# Fitting a small helical binder to the flagellar chaperone FliS

The surface of FliS covered by this binder was a long stretch of mostly helical protein, where leucines, a tryptophan and a phenylalanine lay among charged and polar side chains. The target was the flagellar secretion chaperone FliS from Carboxydothermus, and the binder was a 75-residue miniprotein with four helices.

Target sequence: MNNPYAQYQMQNIATAPPEKLLIMLYDGAIKFLKQGLKALDDKKYDDFSYYISRTQDIISELMVTLDMDYEISKNLYQLYDYFMYRLIHGSVKKDRQSIEEVQKHLEELREAWVQAAAVKEKSIKDEG

Starting binder: MVTPEEFSSLSKEERVEFALEAIKQMKHAKVLSALERYVKKAGEVEQDPEFKKLAEFVKRQRVKLEELERRERER

This is the structural model for those sequences.
């Protein structure tokens, strides 16, 4: 099965502003979390640990993107660090609730990025 | 004020304002670098060679942008 993400994303990536690229990273993290939760439900614990680790890889990359000269970046870093802590806990204890809490927070942040991108795009057009 | 509870207690509008402020600090090349690494890993997970092509494309966009940014710093 071909992955639709790979087949049509080149054009989007070439033209997208960074906040839309950030949303792609969130989509990846949320997808891995969902695959992890399914693996946990199926009692496939090696797959569960694997997908949670892939989620942590993305969150670690998000932390690396932050410019720590900005106060807002320090706020985001603390959120991501807490997510990492909860994912470690959920992976070690096989605790579904810890994983679901991170998923909820990632989805809240993702929606905020989507709305902010829309506001920025509309603001640019109105100033023109 | 960044606990998850504090963030979730914000209104939707307040979370959008948080995100708008955060966009101001974003470095395009850093986000491309993160995306490149994600796409590479995702390609290994899916065992899909189209992800390798996508990762190489993302790398080219990143390198191009880093060169432009480097030239701007040297002006």
């Amino acid at each position: 099965m071909n992955n639709p993400y790979a087949q049509y994303q080149m054009q989007n990536i070439a033209t997208a502003p960074p906040e839309k690229l950030l949303i792609m990273l969130y989509d990846g993290a949320i997808k891995f979390l969902k695959q992890g939760l399914k693996a946990l439900d199926d009692k496939k614990y090696d797959d569960f640990s694997y997908y949670i680790s892939r989620t942590q890889d993305i969150i670690s990359e998000l932390m690396v993107t932050l410019d720590m000269d900005y106060e807002i970046s320090k706020n985001l870093y603390q959120l991501y660090d807490y997510f990492m802590y909860r994912l470690i806990h959920g992976s070690v204890k096989k605790d579904r609730q810890s994983i679901e809490e991170v998923q909820k927070h990632l989805e809240e942040l993702r929606e905020a990025w989507v709305q902010a991108a829309a506001v920025k795009e509309k603001s640019i057009k109105d100033e023109g | 004020m960044v606990t998850p509870e504090e963030f979730s207690s914000l209104s939707k509008e307040e979370r959008v304002e948080f995100a708008l402020e955060a966009i101001k600090q974003m470095k395009h090349a850093k986000v491309l670098s993160a995306l490149e690494r994600y796409v590479k890993k995702a390609g290994e997970v899916e065992q899909d060679p189209e992800f390798k092509k996508l990762a190489e494309f993302v790398k080219r966009q990143r390198v191009k942008l880093e060169e432009l940014e480097r030239r701007e710093r040297e002006r």

In the starting model, the binder's first two helices lay against the target's Ile72, Leu79 and Ala112 to Ala116. Its third helix ran past the target's Leu21, Leu25 and Phe32, and its fourth met the target's N-terminal end. All structures and binding outcomes here were computational estimates, and none was measured. Each design added mutations to the binder and was compared with the best design so far.

Design 1. The mutations p.Ala19Leu and p.Leu20Ala, both in helix 2, were computed to be about neutral. Leucine at position 19 touched the target's Ala112 and Trp113, just as alanine had. Shortening position 20 gave up the target's Val119 and left only a glancing contact with Ala116. Either both changes were tolerated or their effects cancelled, and the starting design stayed in place.

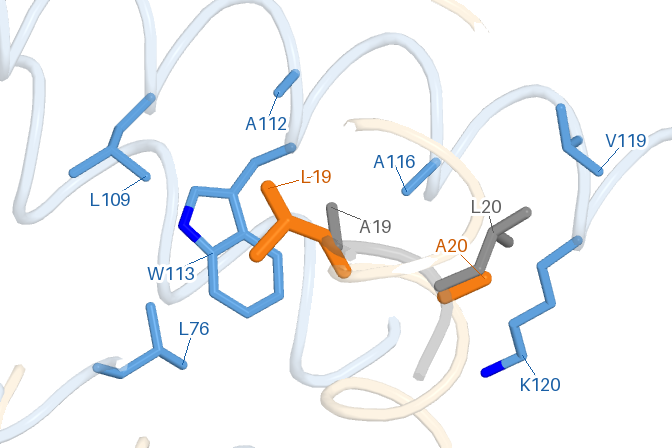
The sites of p.Ala19Leu and p.Leu20Ala near the target's Ala112, Trp113, Ala116 and Val119, with old side chains gray, new ones orange and target residues blue. Throughout, dashed lines are the polar contacts of just the one model drawn; only those that persist from model to model count as bonds in the text.

Design 2. With p.Ala19Tyr and p.Ala34Tyr, the binder was far less likely to bind, by the model. Binder Ala19 had sat against the target's Ala112 and Trp113, and Ala34, in helix 3, against its Leu25 and Glu61. The mutant could not be placed reliably, so its contacts were unknown. An aromatic ring may have been too bulky for one or both sites.

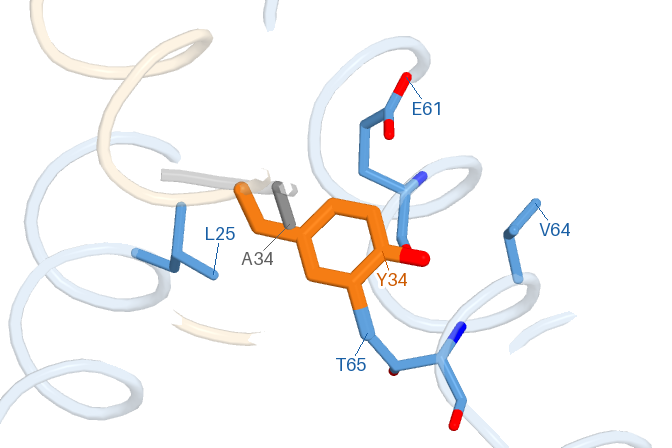
The site of p.Ala34Tyr beside the target's Leu25, Glu61, Val64 and Thr65.

Design 3. Combining p.Val45Glu in helix 3 with p.Leu54Ala in helix 4 was computed to be unfavorable. The glutamate gained a hydrogen bond to the target's Tyr50 and a salt bridge to Arg54, but lost valine's contact with Phe32. Alanine at position 54 kept the target's Met10 while losing Gln9 and Ile13. Exposed polar bonds compete with water, and these may not have repaid the lost nonpolar contact.

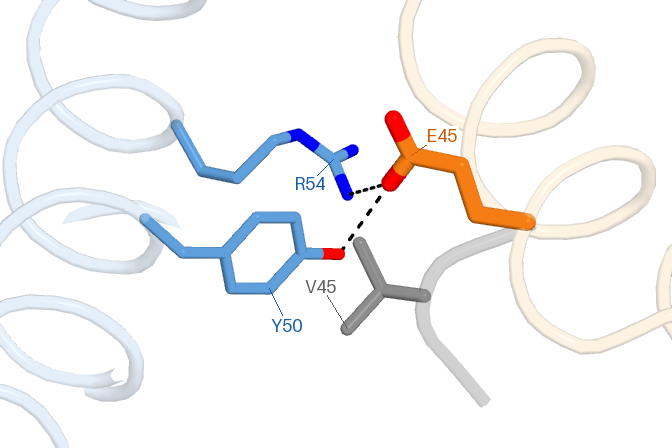
The site of p.Val45Glu near the target's Tyr50 and Arg54, with the old binder overlaid on the new pose.

Design 4. Predicted binding changed little with p.Ala22Met and p.Glu46Ala. In helix 2, methionine kept the target's Ile72 and Trp113 and also reached Ser73 and Leu76. The loop alanine at position 46 lost glutamate's salt bridge to the target's Lys31, and binder Gln25 lost a hydrogen bond to the target's Asp67 backbone. Gains and losses may have balanced, and neither mutation was kept.

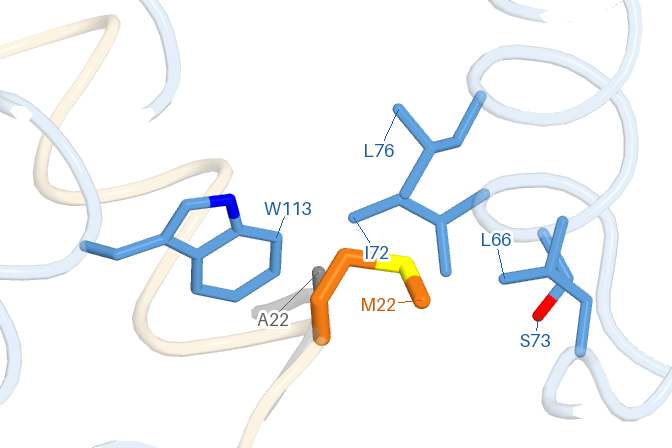
The site of p.Ala22Met among the target's Leu66, Ile72, Ser73, Leu76 and Trp113.

Design 5. The pair p.Pro4Ala and p.Lys41Arg was computed to be favorable. In helix 1, alanine kept proline's contacts with the target's Tyr82 and His105 but no longer reached Leu79. In helix 3, arginine remained near the target's like-charged Arg54, as lysine had, and added a salt bridge to Asp57. That bridge was a plausible source of the gain, though neither mutation was tested alone. Both were carried forward in the new best design so far.

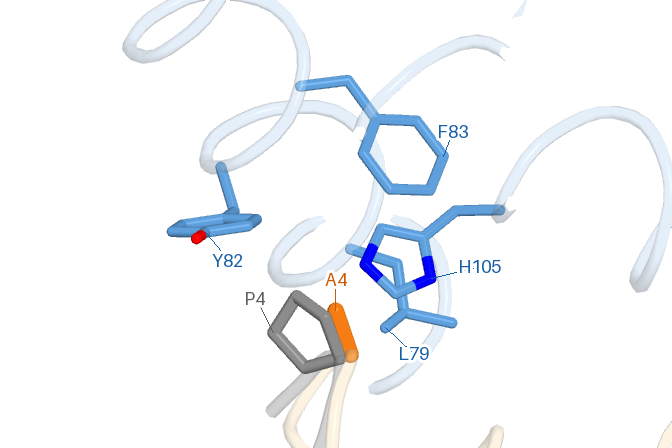
The site of p.Pro4Ala near the target's Leu79, Tyr82, Phe83 and His105.

Design 6. Adding p.Val2Ile and p.Ile23Pro made binding less likely, by the model. Near the binder's N terminus, isoleucine firmed up faint contacts with the target's Asn75 and Leu79, and its backbone hydrogen-bonded to Asn75. Proline kept the target's Glu19 and Trp113 but lost Ala116. Because proline cannot donate a backbone hydrogen bond, it may also have strained helix 2.

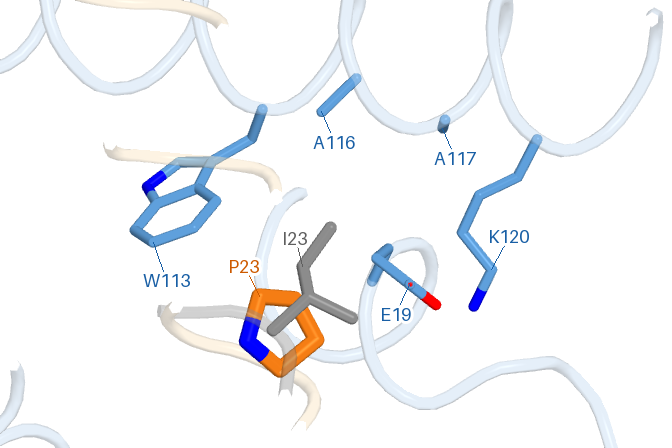
The site of p.Ile23Pro near the target's Glu19, Trp113, Ala116 and Lys120.

Design 7. The mutations p.Gln25Val and p.Val31Asn were computed to be unfavorable. At the end of helix 2, Gln25 had touched the target's Leu66 and Tyr70 and hydrogen-bonded to Ser73 and the Asp67 backbone. Valine retained only Tyr70. In helix 3, Asn31 stayed against the target's Leu21 and traded packing with Pro18 for a hydrogen bond to its backbone. Losing glutamine's bonds and putting an amide on a greasy patch could each have hurt.

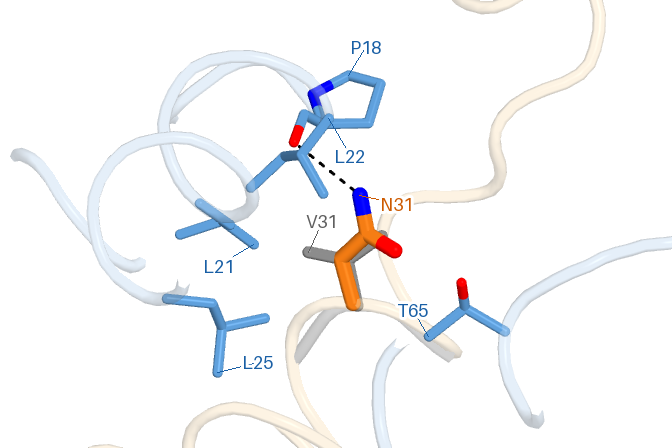
The site of p.Val31Asn near the target's Pro18, Leu21, Leu22 and Leu25.

Design 8. A binder carrying p.Ala19Arg and p.Arg41Trp was much less likely to bind, by the model. Arg19 left the target's Ala112 and Trp113 for Gln115, Ala116 and Val119. Trp41 lay against the target's Arg54, Asp57 and Ile58 but could form no salt bridge. The binder shifted, and helix 1 lost contacts with the target's Tyr82, His105 and Glu108. A long, charged side chain probably suited the nonpolar site at position 19 poorly.

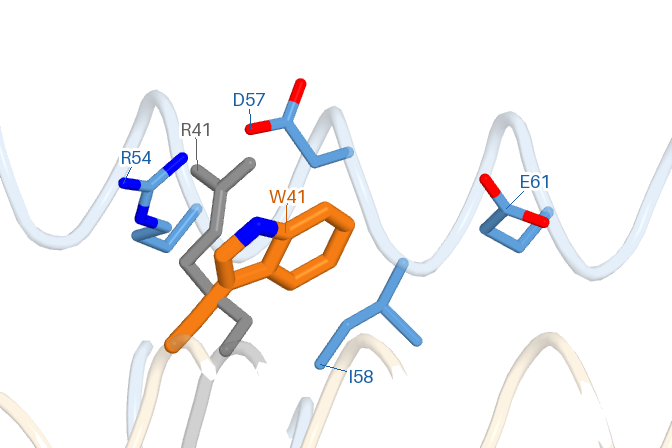
The site of p.Arg41Trp beside the target's Arg54, Asp57, Ile58 and Glu61.

Design 9. Together, p.Phe18Val and p.Phe57Arg were computed to be unfavorable. The ring of Phe18, in helix 2, had covered the target's Ile72, Asn75 and Leu76, whereas valine only grazed Ile72. In helix 4, Arg57 kept the target's Met10 and hydrogen-bonded to its backbone, but lost Ile13 and Ala14. Both mutations gave up nonpolar contact, which likely explained the decline.

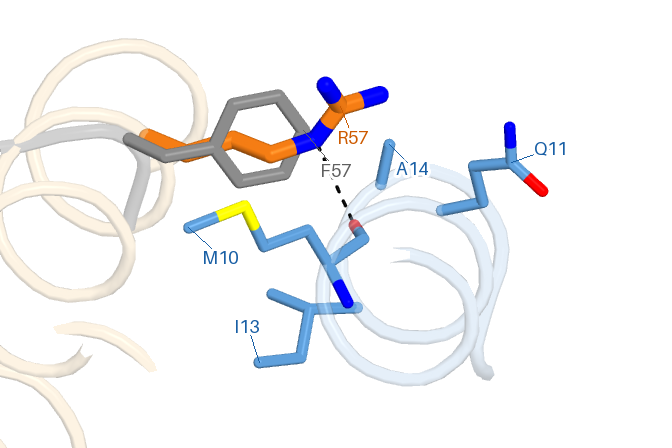
The site of p.Phe57Arg near the target's Met10, Gln11, Ile13 and Ala14.

Design 10. The model found binding about equally likely after p.Leu20Lys and p.Lys53Leu, and neither was kept. Lys20 held on to the target's Ala116 but lost Val119. Position 53, in helix 4, only brushed the target's Met10 with either side chain. Together with design 1, this suggested that the Val119 contact was dispensable.

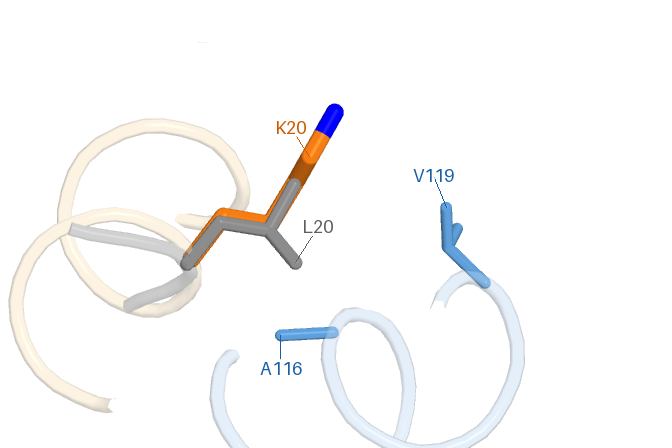
The site of p.Leu20Lys beside the target's Ala116 and Val119.

Design 11. The substitutions p.Met26Leu and p.Val31Ala were computed to make little difference. In the loop between helices 2 and 3, leucine kept the target's Pro18 and Leu22 but lost Glu19. Ala31 still touched the target's Pro18 and Leu21, so both sites retained nonpolar partners. The best design so far remained design 5.

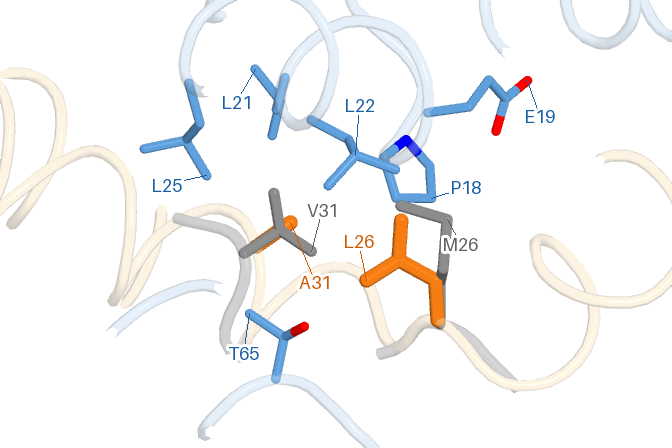
The sites of p.Met26Leu and p.Val31Ala near the target's Pro18, Glu19, Leu21 and Leu22.

Design 12. Pairing p.Met26Leu with p.Ala42Asn made the binder more likely to bind, by the model. Leu26 matched methionine's contacts with the target's Pro18, Glu19 and Leu22. In helix 3, Asn42 rested against the target's Phe32, which alanine had scarcely reached. The comparison with design 11 hinted that asparagine helped, although p.Val31Ala could have masked a benefit from leucine there. Both mutations were carried forward in the new best design so far.

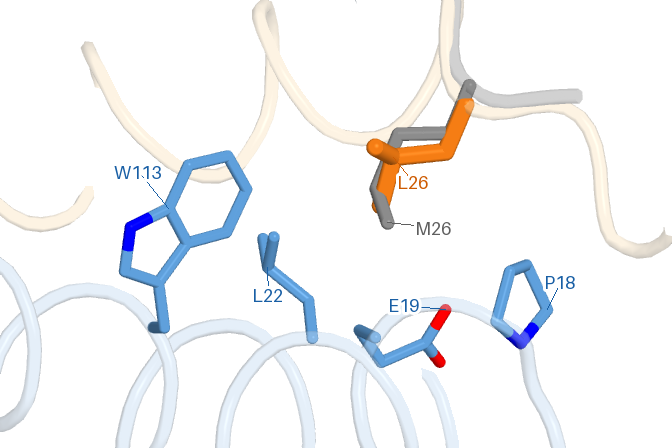
The site of p.Met26Leu among the target's Pro18, Glu19, Leu22 and Trp113.

Design 13. Introducing p.Arg41Lys and p.Asn42Met was computed to be unfavorable. Arg41 had by now made only faint contact with the target's Arg54 and Asp57, while lysine pressed close to the like-charged Arg54. Methionine touched the target's Phe32 as asparagine had, so reaching that ring did not secure a good result. Charge repulsion may have contributed, as may the loss of binder Ser8's hydrogen bond to the target's Lys104.

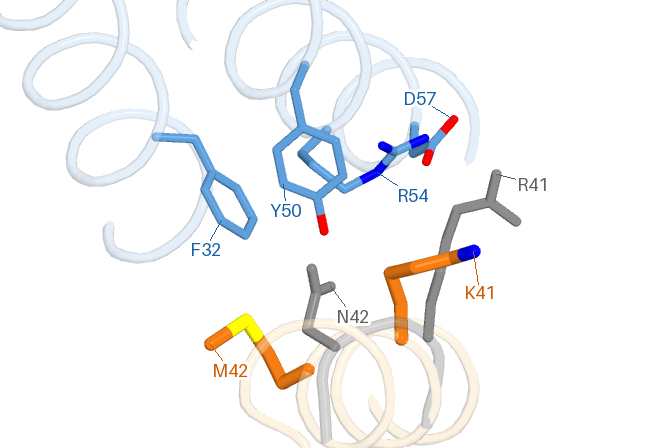
The sites of p.Arg41Lys and p.Asn42Met near the target's Phe32, Tyr50, Arg54 and Asp57.

Design 14. Binding became far less likely, by the model, with p.Ala19Lys and p.Lys30Ser. Lys19 kept the target's Ala112, reached Ala116 and hydrogen-bonded to Gln115, but lost Trp113. Early in helix 3, serine retained little of lysine's contact with the target's Thr65. As in design 8, a positive side chain at position 19 had moved off the tryptophan, suggesting that the site resisted charge.

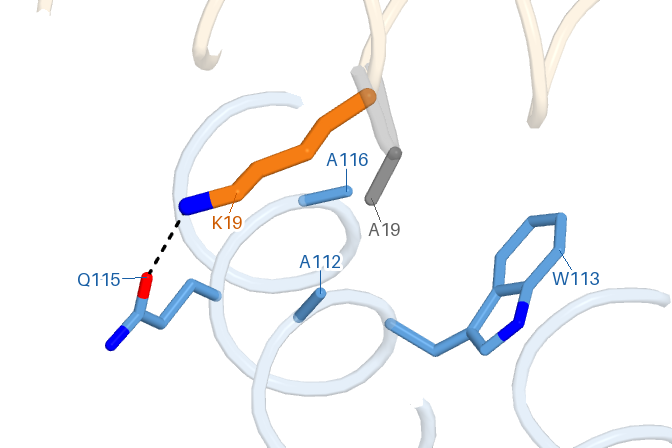
The site of p.Ala19Lys near the target's Ala112, Trp113, Gln115 and Ala116.

Design 15. The combination of p.Phe18Arg and p.Ile23Pro was computed to be strongly unfavorable. Arginine lost the target's Leu76 and only skimmed Ile72 and Asn75. Proline kept all of isoleucine's partners, the target's Glu19, Trp113 and Ala116, so any cost there may have come from the backbone. Each position had also been changed in an earlier decline, and here their shares could not be separated.

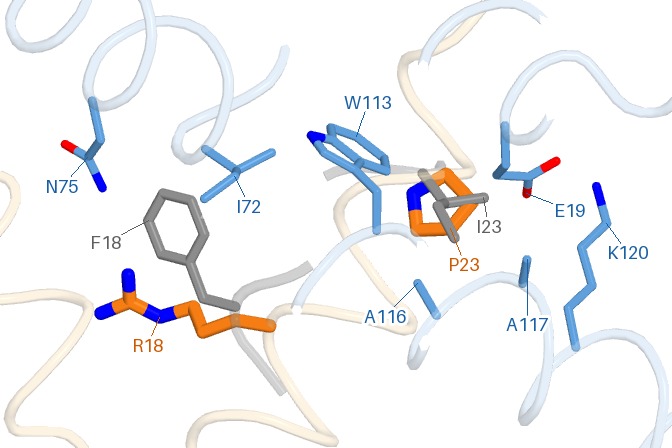
The sites of p.Ile23Pro and p.Phe18Arg near the target's Glu19, Ile72, Asn75, Trp113 and Ala116.

Design 16. Two helix 4 mutations, p.Leu68Lys and p.Arg71Glu, were computed to be roughly neutral and were not kept. Lysine lost leucine's faint contact with the target's Thr15, and position 71 had no steady partner before or after. This end of the helix appeared to contribute little to the interface.

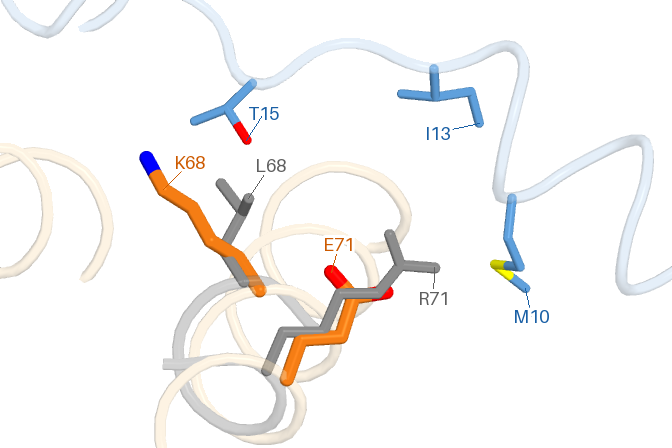
The sites of p.Arg71Glu and p.Leu68Lys, drawn with the target's Met10, Ile13 and Thr15.

Design 17. With p.Asn42Glu and p.Leu68Ala, the design was far less likely to bind, by the model. Glutamate left the target's Phe32 and formed salt bridges with Lys31 and Arg54, while Ala68 had no steady contact. Since position 68 had tolerated lysine, glutamate was the likelier cause. Its bridges may not have repaid the cost of shedding water and leaving the ring.

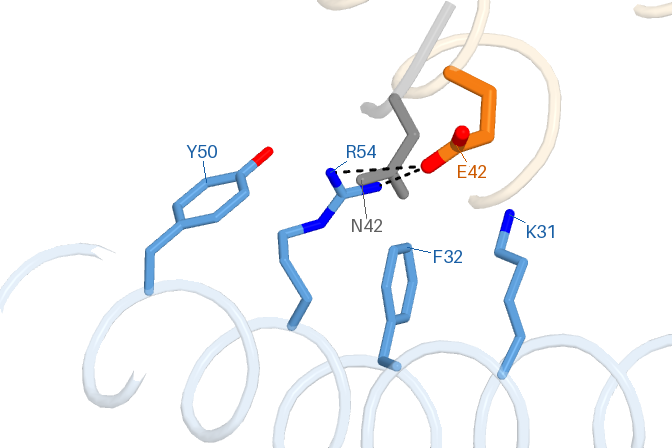
The site of p.Asn42Glu among the target's Lys31, Phe32, Tyr50 and Arg54.

Design 18. Placing tyrosines in helix 2 through p.Arg15Tyr and p.Ile23Tyr was computed to be unfavorable. Arg15 had only grazed the target's Ala112, whereas Tyr15 hydrogen-bonded to Glu108. Tyr23 kept isoleucine's partners and added the target's Ala117 and a hydrogen bond to the Trp113 backbone. However, binder Val2, Phe7 and Ser8 lost contacts with the target's Asn75, Glu108 and Lys104, respectively. The larger rings may have unsettled the binder's N-terminal region.

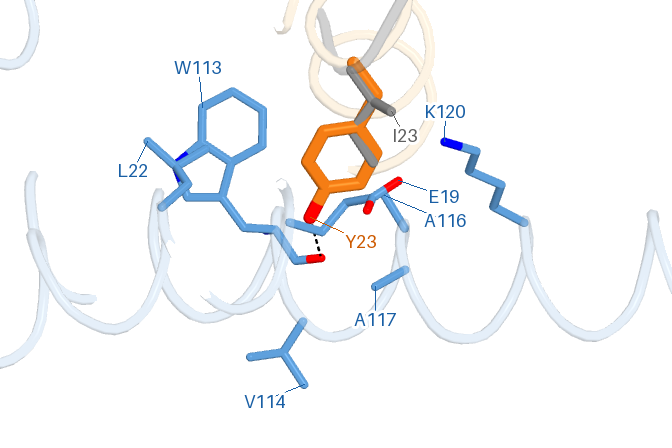
The site of p.Ile23Tyr near the target's Glu19, Trp113, Ala116 and Ala117.

Design 19. The mutations p.Arg15Lys and p.Asn42Ala made binding less likely, by the model. Lys15 stayed at the fringe, just brushing the target's Glu108 and Ala112. Alanine lost most of the contact with the target's Phe32, and binder Ser8 lost its hydrogen bond to the target's His105. The result fitted a useful role for Asn42, though the change at position 15 left some doubt.

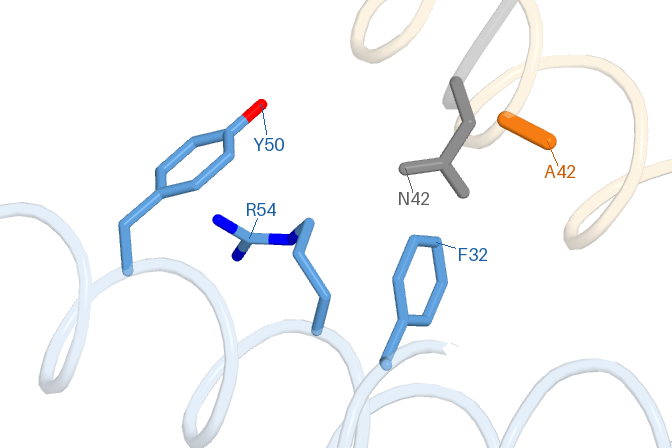
The site of p.Asn42Ala near the target's Phe32, Tyr50 and Arg54.

The best design overall was design 12, which carried p.Pro4Ala, p.Met26Leu, p.Lys41Arg and p.Ala42Asn. Its interface was confidently predicted, and by the model it was far more likely to bind than the starting design.

Final binder: MVTAEEFSSLSKEERVEFALEAIKQLKHAKVLSALERYVKRNGEVEQDPEFKKLAEFVKRQRVKLEELERRERER

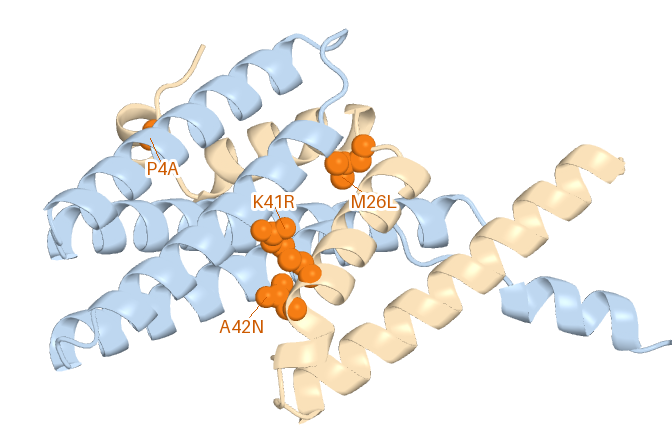
The final complex, with the target pale blue, the binder pale orange and the side chains that differ from the start shown as orange spheres.

What did FliS want from a binder? Mutations always came in pairs, so preferences at single positions remained inferences. Along helix 2, the predictions favored an aromatic Phe18 over the target's Ile72 and Leu76, a compact nonpolar residue at position 19 against Ala112 and Trp113, and isoleucine at position 23. They also favored Gln25, with its hydrogen bonds to the target's Ser73 and Asp67 backbone.

Further along the binder, the predictions favored nonpolar side chains at positions 26 and 31, near the target's Pro18, Leu21 and Leu22. Arginine was preferred at position 41, although its salt bridge did not persist, and asparagine at position 42 beside the target's Phe32. Binder Leu35 and Tyr38 covered the target's Leu25 but were never varied, while Leu54 and Phe57 supplied nonpolar contact that had moved to the target's Met24 in the final model. Binder positions 20, 53, 68 and 71 appeared tolerant.

The predictions argued against tyrosine or positive charge at position 19, proline or tyrosine at position 23, and glutamate at position 42. More broadly, they favored keeping close nonpolar contact over trading it for new salt bridges or hydrogen bonds.